# Reading a nanobody interface through its mutations

The target, a gamma-butyrobetaine hydroxylase-like N-terminal domain-containing protein from Gammaproteobacteria: MQPKTKPTDIILHNQSRTLELLFDNGERFQLPWEYLRVFSPSKEVRARFGKDRILVLDKQDVVLEKIKPIGNYAVKLYFSDGHNSGLYDWRFLYELGINQASYWQEHLDRVAQLDN

The starting nanobody, our first working design: QWQLVESGGGLVQAGGSLRLSCTASGFTLGDYYVGWYRQTAGNEREWVAFITRSGGTDYADSVKGRFTISRDNAKNTVYLQMNSLKPEDTAVYYCAAGWFALDGPLGGYDYWGQGTPVTVSS

The two are predicted to dock like this:
């Protein structure tokens, strides 16, 4: 089981289109809004078998419009394309932060495979 | 029952200083991210600065190095120290509190103050 951590700071950066998270263990992540949208934990995006997540496309211009806290364990993110069905708990946000480079590269590789 | 009240605005000569205060009543401001915005007639509100719950700060380029945001949770208050004021800083200044810090256009703040006018004369 991964350590239970929580963000101490949540900062929405409009110019860079990132969500910055500082966790109570000192880790700091800058998560692009597109990345958060592409890896949304909603049923519409999650793959049935892990690696087969639905390939989310054309979100380079998406805006993160609103963040709503859900208890003290998660946030709901509201995107400009109407997507708001993802519940991002702290563990998942931490996972996204730690794996940002590798997850994004996997996404780009999958997108490149569609270019035929 | 809740309020955010800005104070400390007024008329000041260019090169002078003012300290704005943003005091909450009816809720604990220390649980919130606080931003300062300013607005001139006919324009949208412009982001000035924010302070996070843990004390992290950032500033708009136009005020960086001249303005300092700080908080005193015991007084339920956030301050904006404005130094080296210019006529271009003339505006109504608003504080806002919300669940996250924002470095751009208005959005997502739960509480807004009524504003305090600042006039910087040459």
């Amino acid at each position: 089981m991964q350590p239970k951590t929580k963000p101490t700071d949540i900062i929405l950066h409009n110019q860079s289109r990132t969500l910055e998270l500082l966790f109570d263990n000192g880790e700091r992540f800058q998560l692009p809004w597109e990345y958060l949208r592409v890896f949304s934990p909603s049923k519409e995006v999650r793959a049935r078998f892990g690696k087969d997540r639905i390939l989310v496309l054309d979100k380079q211009d998406v805006v993160l419009e609103k963040i709503k806290p859900i208890g003290n364990y998660a946030v709901k993110l509201y995107f400009s394309d109407g997507h708001n069905s993802g519940l991002y708990d702290w563990r998942f946000l931490y996972e996204l932060g730690i794996n940002q480079a590798s997850y994004w590269q996997e996404h780009l590789d999958r997108v490149a495979q569609l270019d035929n | 029952q809740w309020q955010l009240v800005e104070s400390g605005g007024g008329l000041v000569q260019a090169g002078g200083s003012l300290r704005l205060s943003c005091t909450a009543s009816g809720f604990t401001l220390g649980d919130y991210y606080v931003g300062w915005y300013r607005q001139t007639a006919g324009n949208e509100r412009e982001w000035v600065a924010f302070i996070t719950r843990s004390g992290g700060t950032d500033y708009a380029d136009s005020v960086k190095g001249r303005f300092t945001i700080s908080r005193d949770n015991a007084k339920n208050t956030v301050y904006l120290q404005m130094n080296s004021l210019k006529p271009e800083d003339t505006a109504v200044y608003y504080c806002a509190a919300g669940w996250f810090a924002l470095d751009g256009p208005l959005g997502g703040y739960d509480y807004w103050g009524q504003g305090t006018p600042v006039t910087v004369s040459s």

The target site comprises strand residues Thr8 to His13, Leu22, Ile67, Pro69 and Val75, with loop residues Pro7, Asn14 and Gln15. Numbering runs sequentially along each chain, and all mutations are in the binder. Every structure and binding effect described here is predicted rather than measured.

## Step 1: R53K

Problem: What happens when R53K exchanges one positive side chain for another in CDR2?

Solution: By the model, binding is about as likely as before. Lys53 only grazes target Thr8 and Asp9, and the start offers no reliable pose for comparison. Arg53 stays.

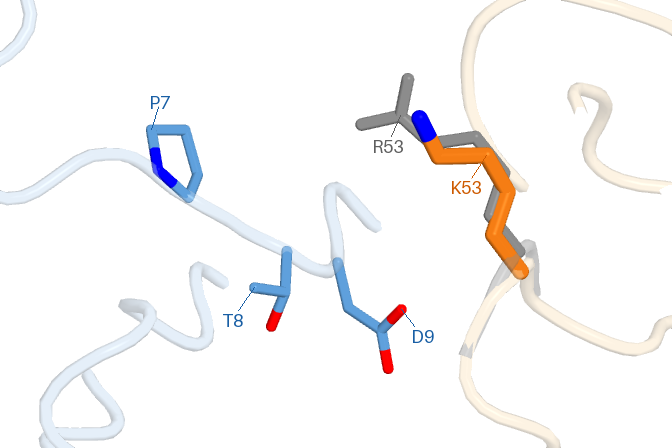
R53K near target Pro7, Thr8 and Asp9, with the old side chain gray, the new one orange and target residues blue. Each close-up shows one of several predicted models, with close polar atoms joined by dashes; some don't hold up in repeat predictions, and the text doesn't count them.

## Step 2: L102Q

Problem: How does L102Q, a polar replacement in CDR3, fare?

Solution: The variant is far more likely to bind, by the model, and becomes the working design. A definite pose emerges, with Gln102 against target Leu12. Its amide may suit a partly exposed position better than leucine does.

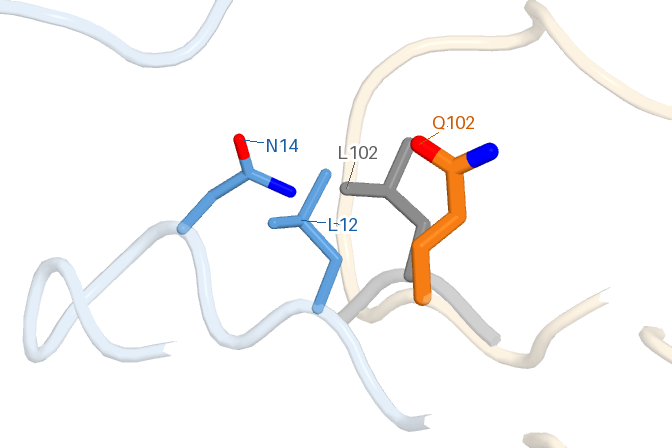
L102Q beside target Leu12 and Asn14.

## Step 3: R53N

Problem: What follows when R53N removes a charge from CDR2?

Solution: The modelled chance of binding hardly moves, so Arg53 remains. Arginine rests against target Thr8 and hydrogen-bonds to its backbone, whereas Asn53 just brushes Thr8 and Asp9. Both the bond and the positive charge seem dispensable.

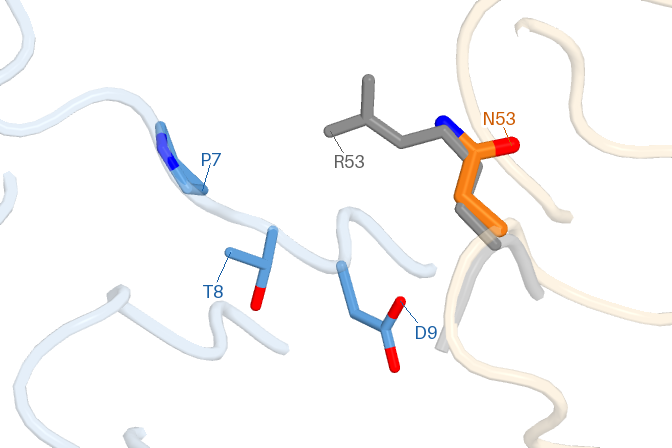
R53N with target Pro7, Thr8 and Asp9.

## Step 4: T52L+A101V

Problem: What does extra hydrophobic bulk in CDR2 and CDR3 do, through T52L+A101V?

Solution: It makes binding far less likely, by the model, and is dropped. Thr52 hydrogen-bonds to target Asp9, Ala101 pairs its backbone with target Ile10 and Leu12, and both touch Ile11. The variant has no dependable pose, perhaps through a lost hydroxyl, crowding or both.

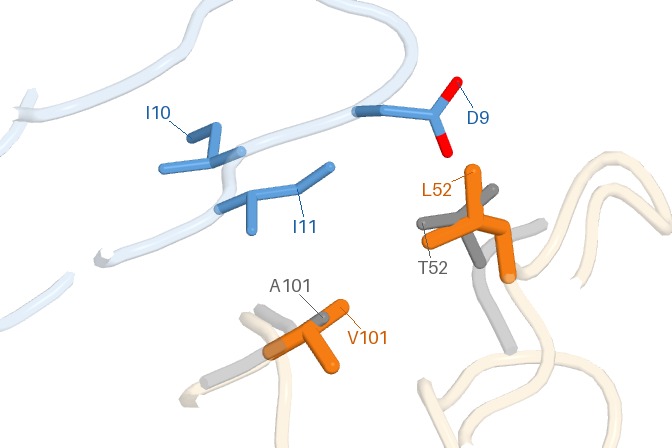
T52L+A101V with target Asp9, Ile10 and Ile11.

## Step 5: F50L+S54R

Problem: How does CDR2 respond to F50L+S54R?

Solution: The model rates this pair far less likely to bind, and neither mutation is kept. Phe50 had leaned on target Ile11, while Ser54 bonded to target Asp9 through backbone and hydroxyl. The pose becomes uncertain, and either change could be responsible.

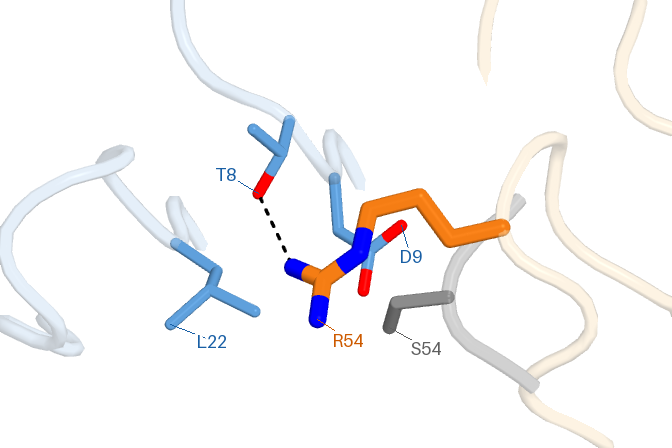
S54R near target Thr8, Asp9 and Leu22.

## Step 6: T52K+S54H

Problem: What if T52K+S54H replaces two CDR2 hydroxyls with larger polar groups?

Solution: Binding is less likely, by the model, so the working design stands. Lys52 keeps the packing against target Asp9 and Ile11 and forms a salt bridge with Asp9, but approaches the target's positive Arg28. His54 loses serine's bonds to Asp9 and skims target Thr8. Repulsion and lost bonds may outweigh the salt bridge.

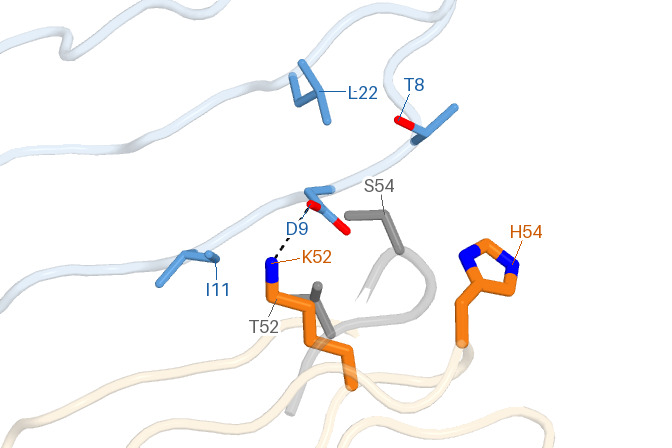
T52K+S54H among target Thr8, Asp9, Ile11 and Leu22.

## Step 7: R53D

Problem: Where does reversing a CDR2 charge with R53D lead?

Solution: The variant is predicted to be far less likely to bind and is set aside. Arg53's bond to the backbone of target Thr8 gives way to an unresolved pose. Since neutral asparagine is tolerated, repulsion from target Asp9 is a plausible cause.

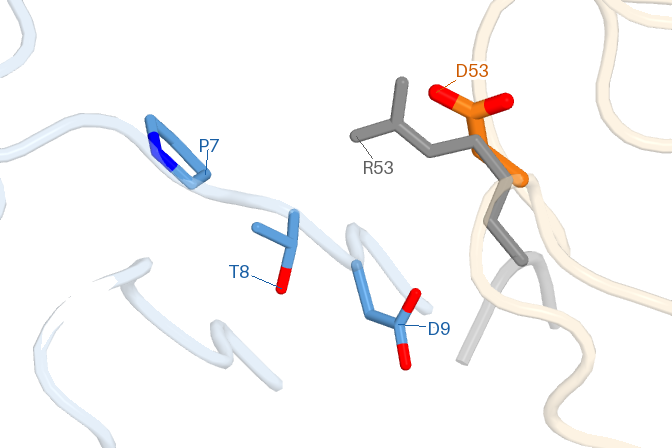
R53D beside target Pro7, Thr8 and Asp9.

## Step 8: D103F

Problem: What comes of placing an aromatic ring in CDR3 with D103F?

Solution: By the model, binding becomes far less likely, so Asp103 stays. Aspartate pairs its backbone with target Leu12, lies against His13 and hydrogen-bonds to Asn14. Phe103 yields no trustworthy pose, suggesting that this polar spot is ill suited to a hydrophobic group.

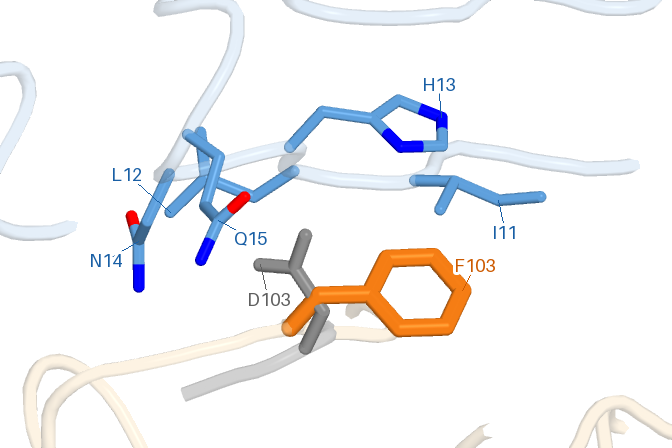
D103F alongside target Ile11, Leu12, His13, Asn14 and Gln15.

## Step 9: D103S+P105R

Problem: How do two polar replacements in CDR3, D103S+P105R, compare?

Solution: The pair is less likely to bind, by the model, and is not retained. Ser103 makes a backbone hydrogen bond to target Asn14 but loses the Leu12 pairing and His13 contact. Arg105 touches Asn14 as proline did, adding hydrogen bonds to it and to the backbone of target Leu64. These additions apparently fall short of compensating.

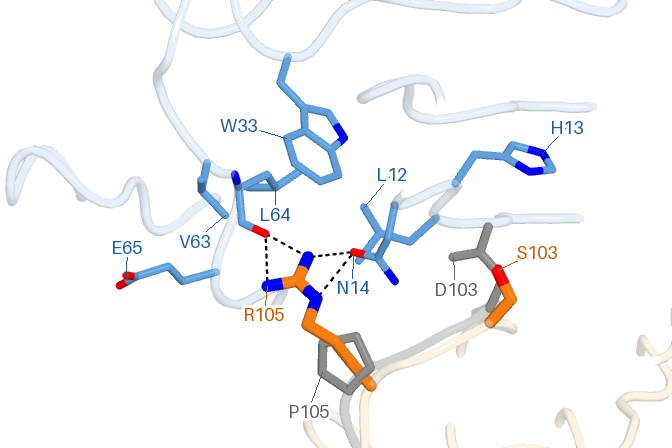
D103S+P105R with target residues including Leu12, His13, Asn14 and Leu64.

## Step 10: T52I+G104N

Problem: What is the effect of T52I+G104N, spanning CDR2 and CDR3?

Solution: Binding is far less likely in the model, and both mutations are discarded. Isoleucine cannot reproduce Thr52's hydrogen bond to target Asp9, while asparagine adds bulk where Gly104 scarcely met target Asn14. The variant cannot be placed reliably, and the two effects cannot be separated.

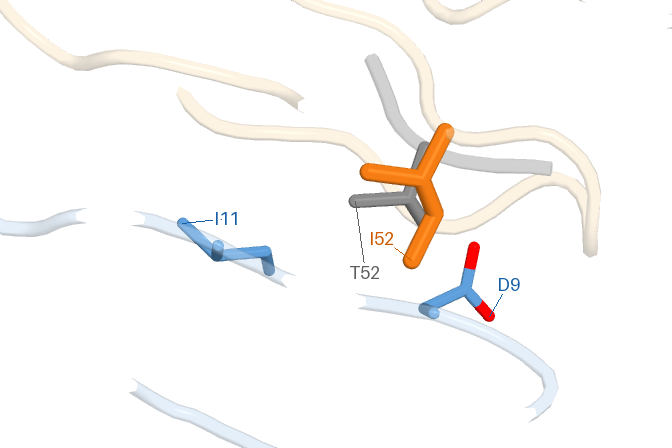
T52I next to target Asp9 and Ile11.

## Step 11: Y33N

Problem: What happens when Y33N shortens a CDR1 side chain?

Solution: This variant is more likely to bind, by the model, and Y33N joins L102Q in the working design. Tyr33 hydrogen-bonded to the backbones of target Thr8 and Ile10 and pressed against Asp9, whereas Asn33 merely grazes Asp9. These contacts do not explain the gain.

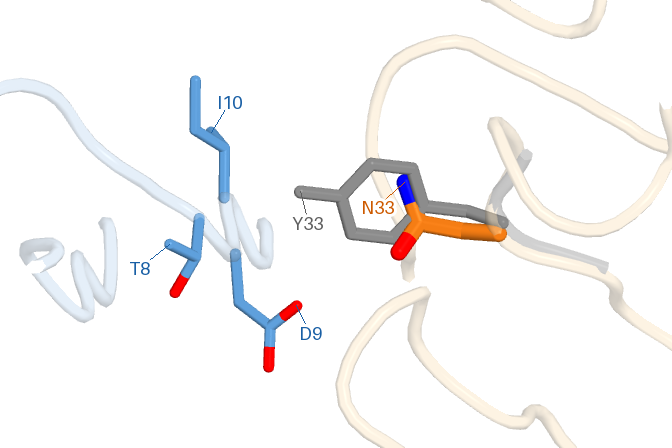
Y33N near target Thr8, Asp9 and Ile10.

## Step 12: T52W

Problem: How does a tryptophan in CDR2, T52W, perform?

Solution: The model finds it far less likely to bind, so Thr52 stays. Threonine fits against target Asp9 and Ile11 and hydrogen-bonds to the former. Trp52 gives no settled pose, probably because its large ring cannot mimic that compact polar contact.

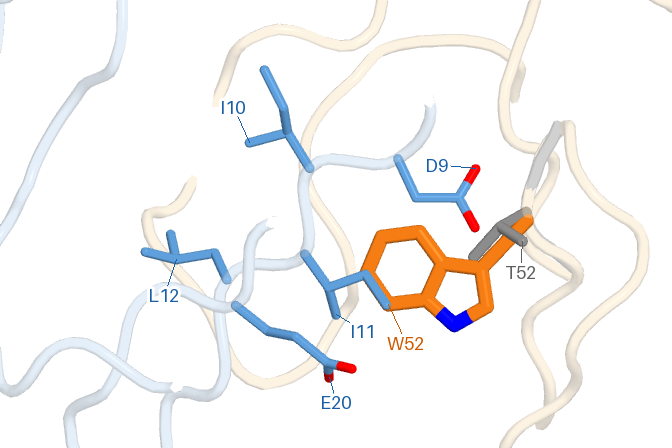
T52W laid onto the earlier design's pose, with target Asp9, Ile10, Ile11, Leu12 and Glu20.

## Step 13: D103I

Problem: What does a branched hydrocarbon do in CDR3, with D103I?

Solution: It leaves the nanobody far less likely to bind, by the model, and is rejected. Asp103's contacts along target Leu12, His13 and Asn14 give way to an uncertain pose. Like phenylalanine, isoleucine lacks the polar group that seems to matter here.

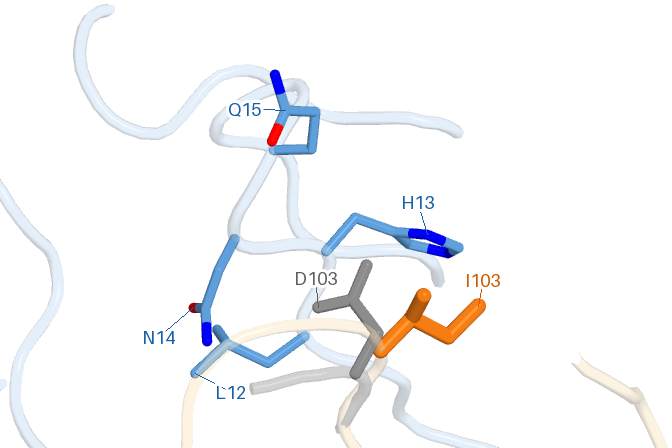
D103I with target Leu12, His13, Asn14 and Gln15.

## Step 14: R53Y+G104S

Problem: What results from changing CDR2 and CDR3 together with R53Y+G104S?

Solution: Binding is predicted to be far less likely, and the working design is unchanged. Tyr53 loses arginine's bond to the backbone of target Thr8, only brushing Thr8 and Asp9. Ser104 meets target Asn14 more fully than glycine did, but binder Pro105 loses its packing there. Serine may shift the loop, though neither mutation is tested alone.

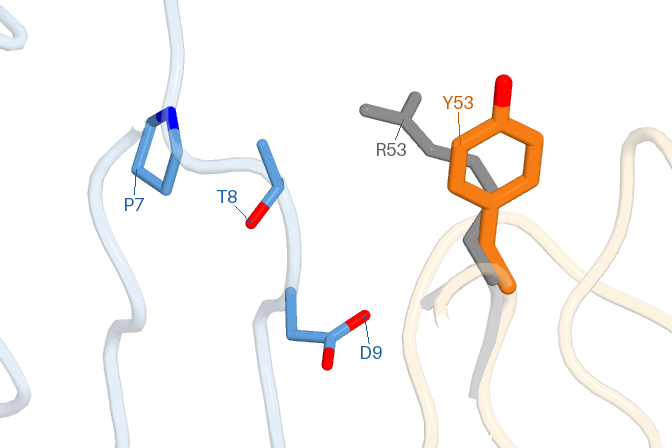
R53Y near target Pro7, Thr8 and Asp9.

## Step 15: T52L

Problem: What does T52L do in CDR2 on its own?

Solution: By the model, it is far less likely to bind, and threonine is kept. Leu52 still sits against target Asp9 and Ile11, but the hydroxyl's bond to Asp9 disappears, as does binder Ser54's backbone bond to it. Packing alone appears unable to replace this network.

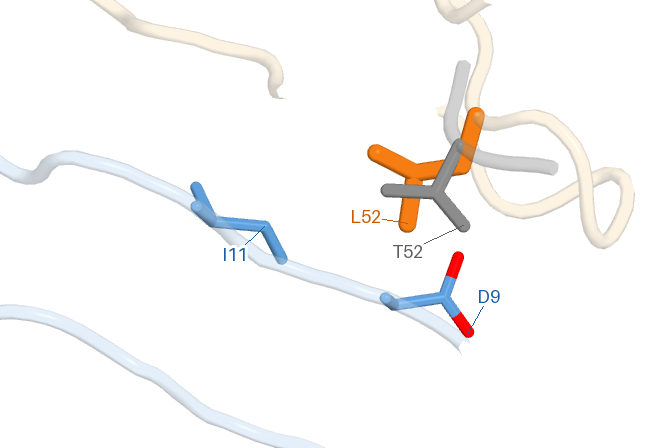
T52L beside target Asp9 and Ile11.

## Step 16: N33A+P105G

Problem: What follows from trimming CDR1 and CDR3 with N33A+P105G?

Solution: The pair is more likely to bind, by the model, and both mutations are carried forward. Ala33 gives up asparagine's faint touch on target Asp9, and Gly105 only skims target Asn14, where proline had packed. Binder Asp103 gains a backbone hydrogen bond to Asn14. A more flexible loop might allow this, but neither mutation can take sole credit.

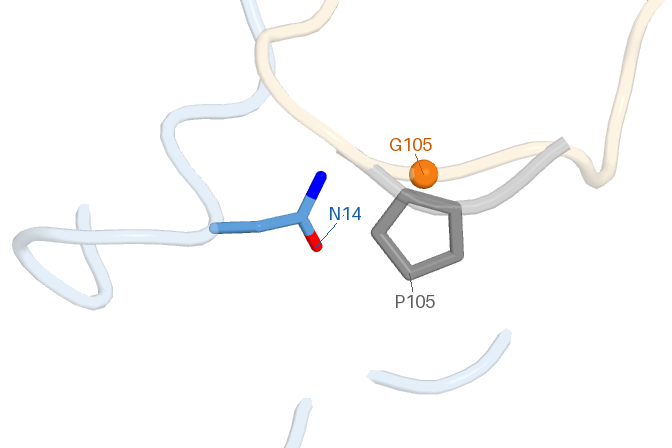
P105G next to target Asn14.

## What this target wants

The best design of the series carries Y33A+L102Q+P105G relative to the start and is far more likely to bind, by the model.

Its sequence: QWQLVESGGGLVQAGGSLRLSCTASGFTLGDYAVGWYRQTAGNEREWVAFITRSGGTDYADSVKGRFTISRDNAKNTVYLQMNSLKPEDTAVYYCAAGWFAQDGGLGGYDYWGQGTPVTVSS

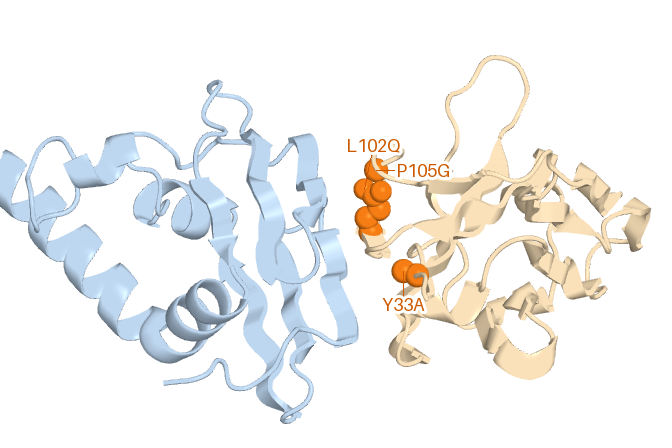
The whole final complex, with the target pale blue, the binder pale orange and side chains that differ from the start as orange spheres.

In this confidently predicted interface, CDR3 runs along a target strand, with the backbones of binder Ala101 and Asp103 pairing with the target's Ile10 to Leu12 stretch. Binder Trp99 covers target Ile10, Pro69 and Val75, binder Phe100 meets target Ile10, Leu12 and Ile67, and binder Phe50 rests on target Ile11. None of these aromatics is varied alone.

The predictions favor polar side chains at binder positions 102 and 103: glutamine, which touches target Leu12 and bonds to Asn14, and aspartate, which lies against target His13 and Gln15 and bonds to Asn14's backbone. In CDR2 they favor the small hydroxyl residues Thr52 and Ser54 around target Asp9, with firmer evidence for threonine. Binder position 53 accepts arginine or asparagine, and small residues do well together at 33 and 105.

They disfavor larger hydrophobic groups in place of Thr52 or Asp103, and a negative charge at position 53, beside the target's Asp9.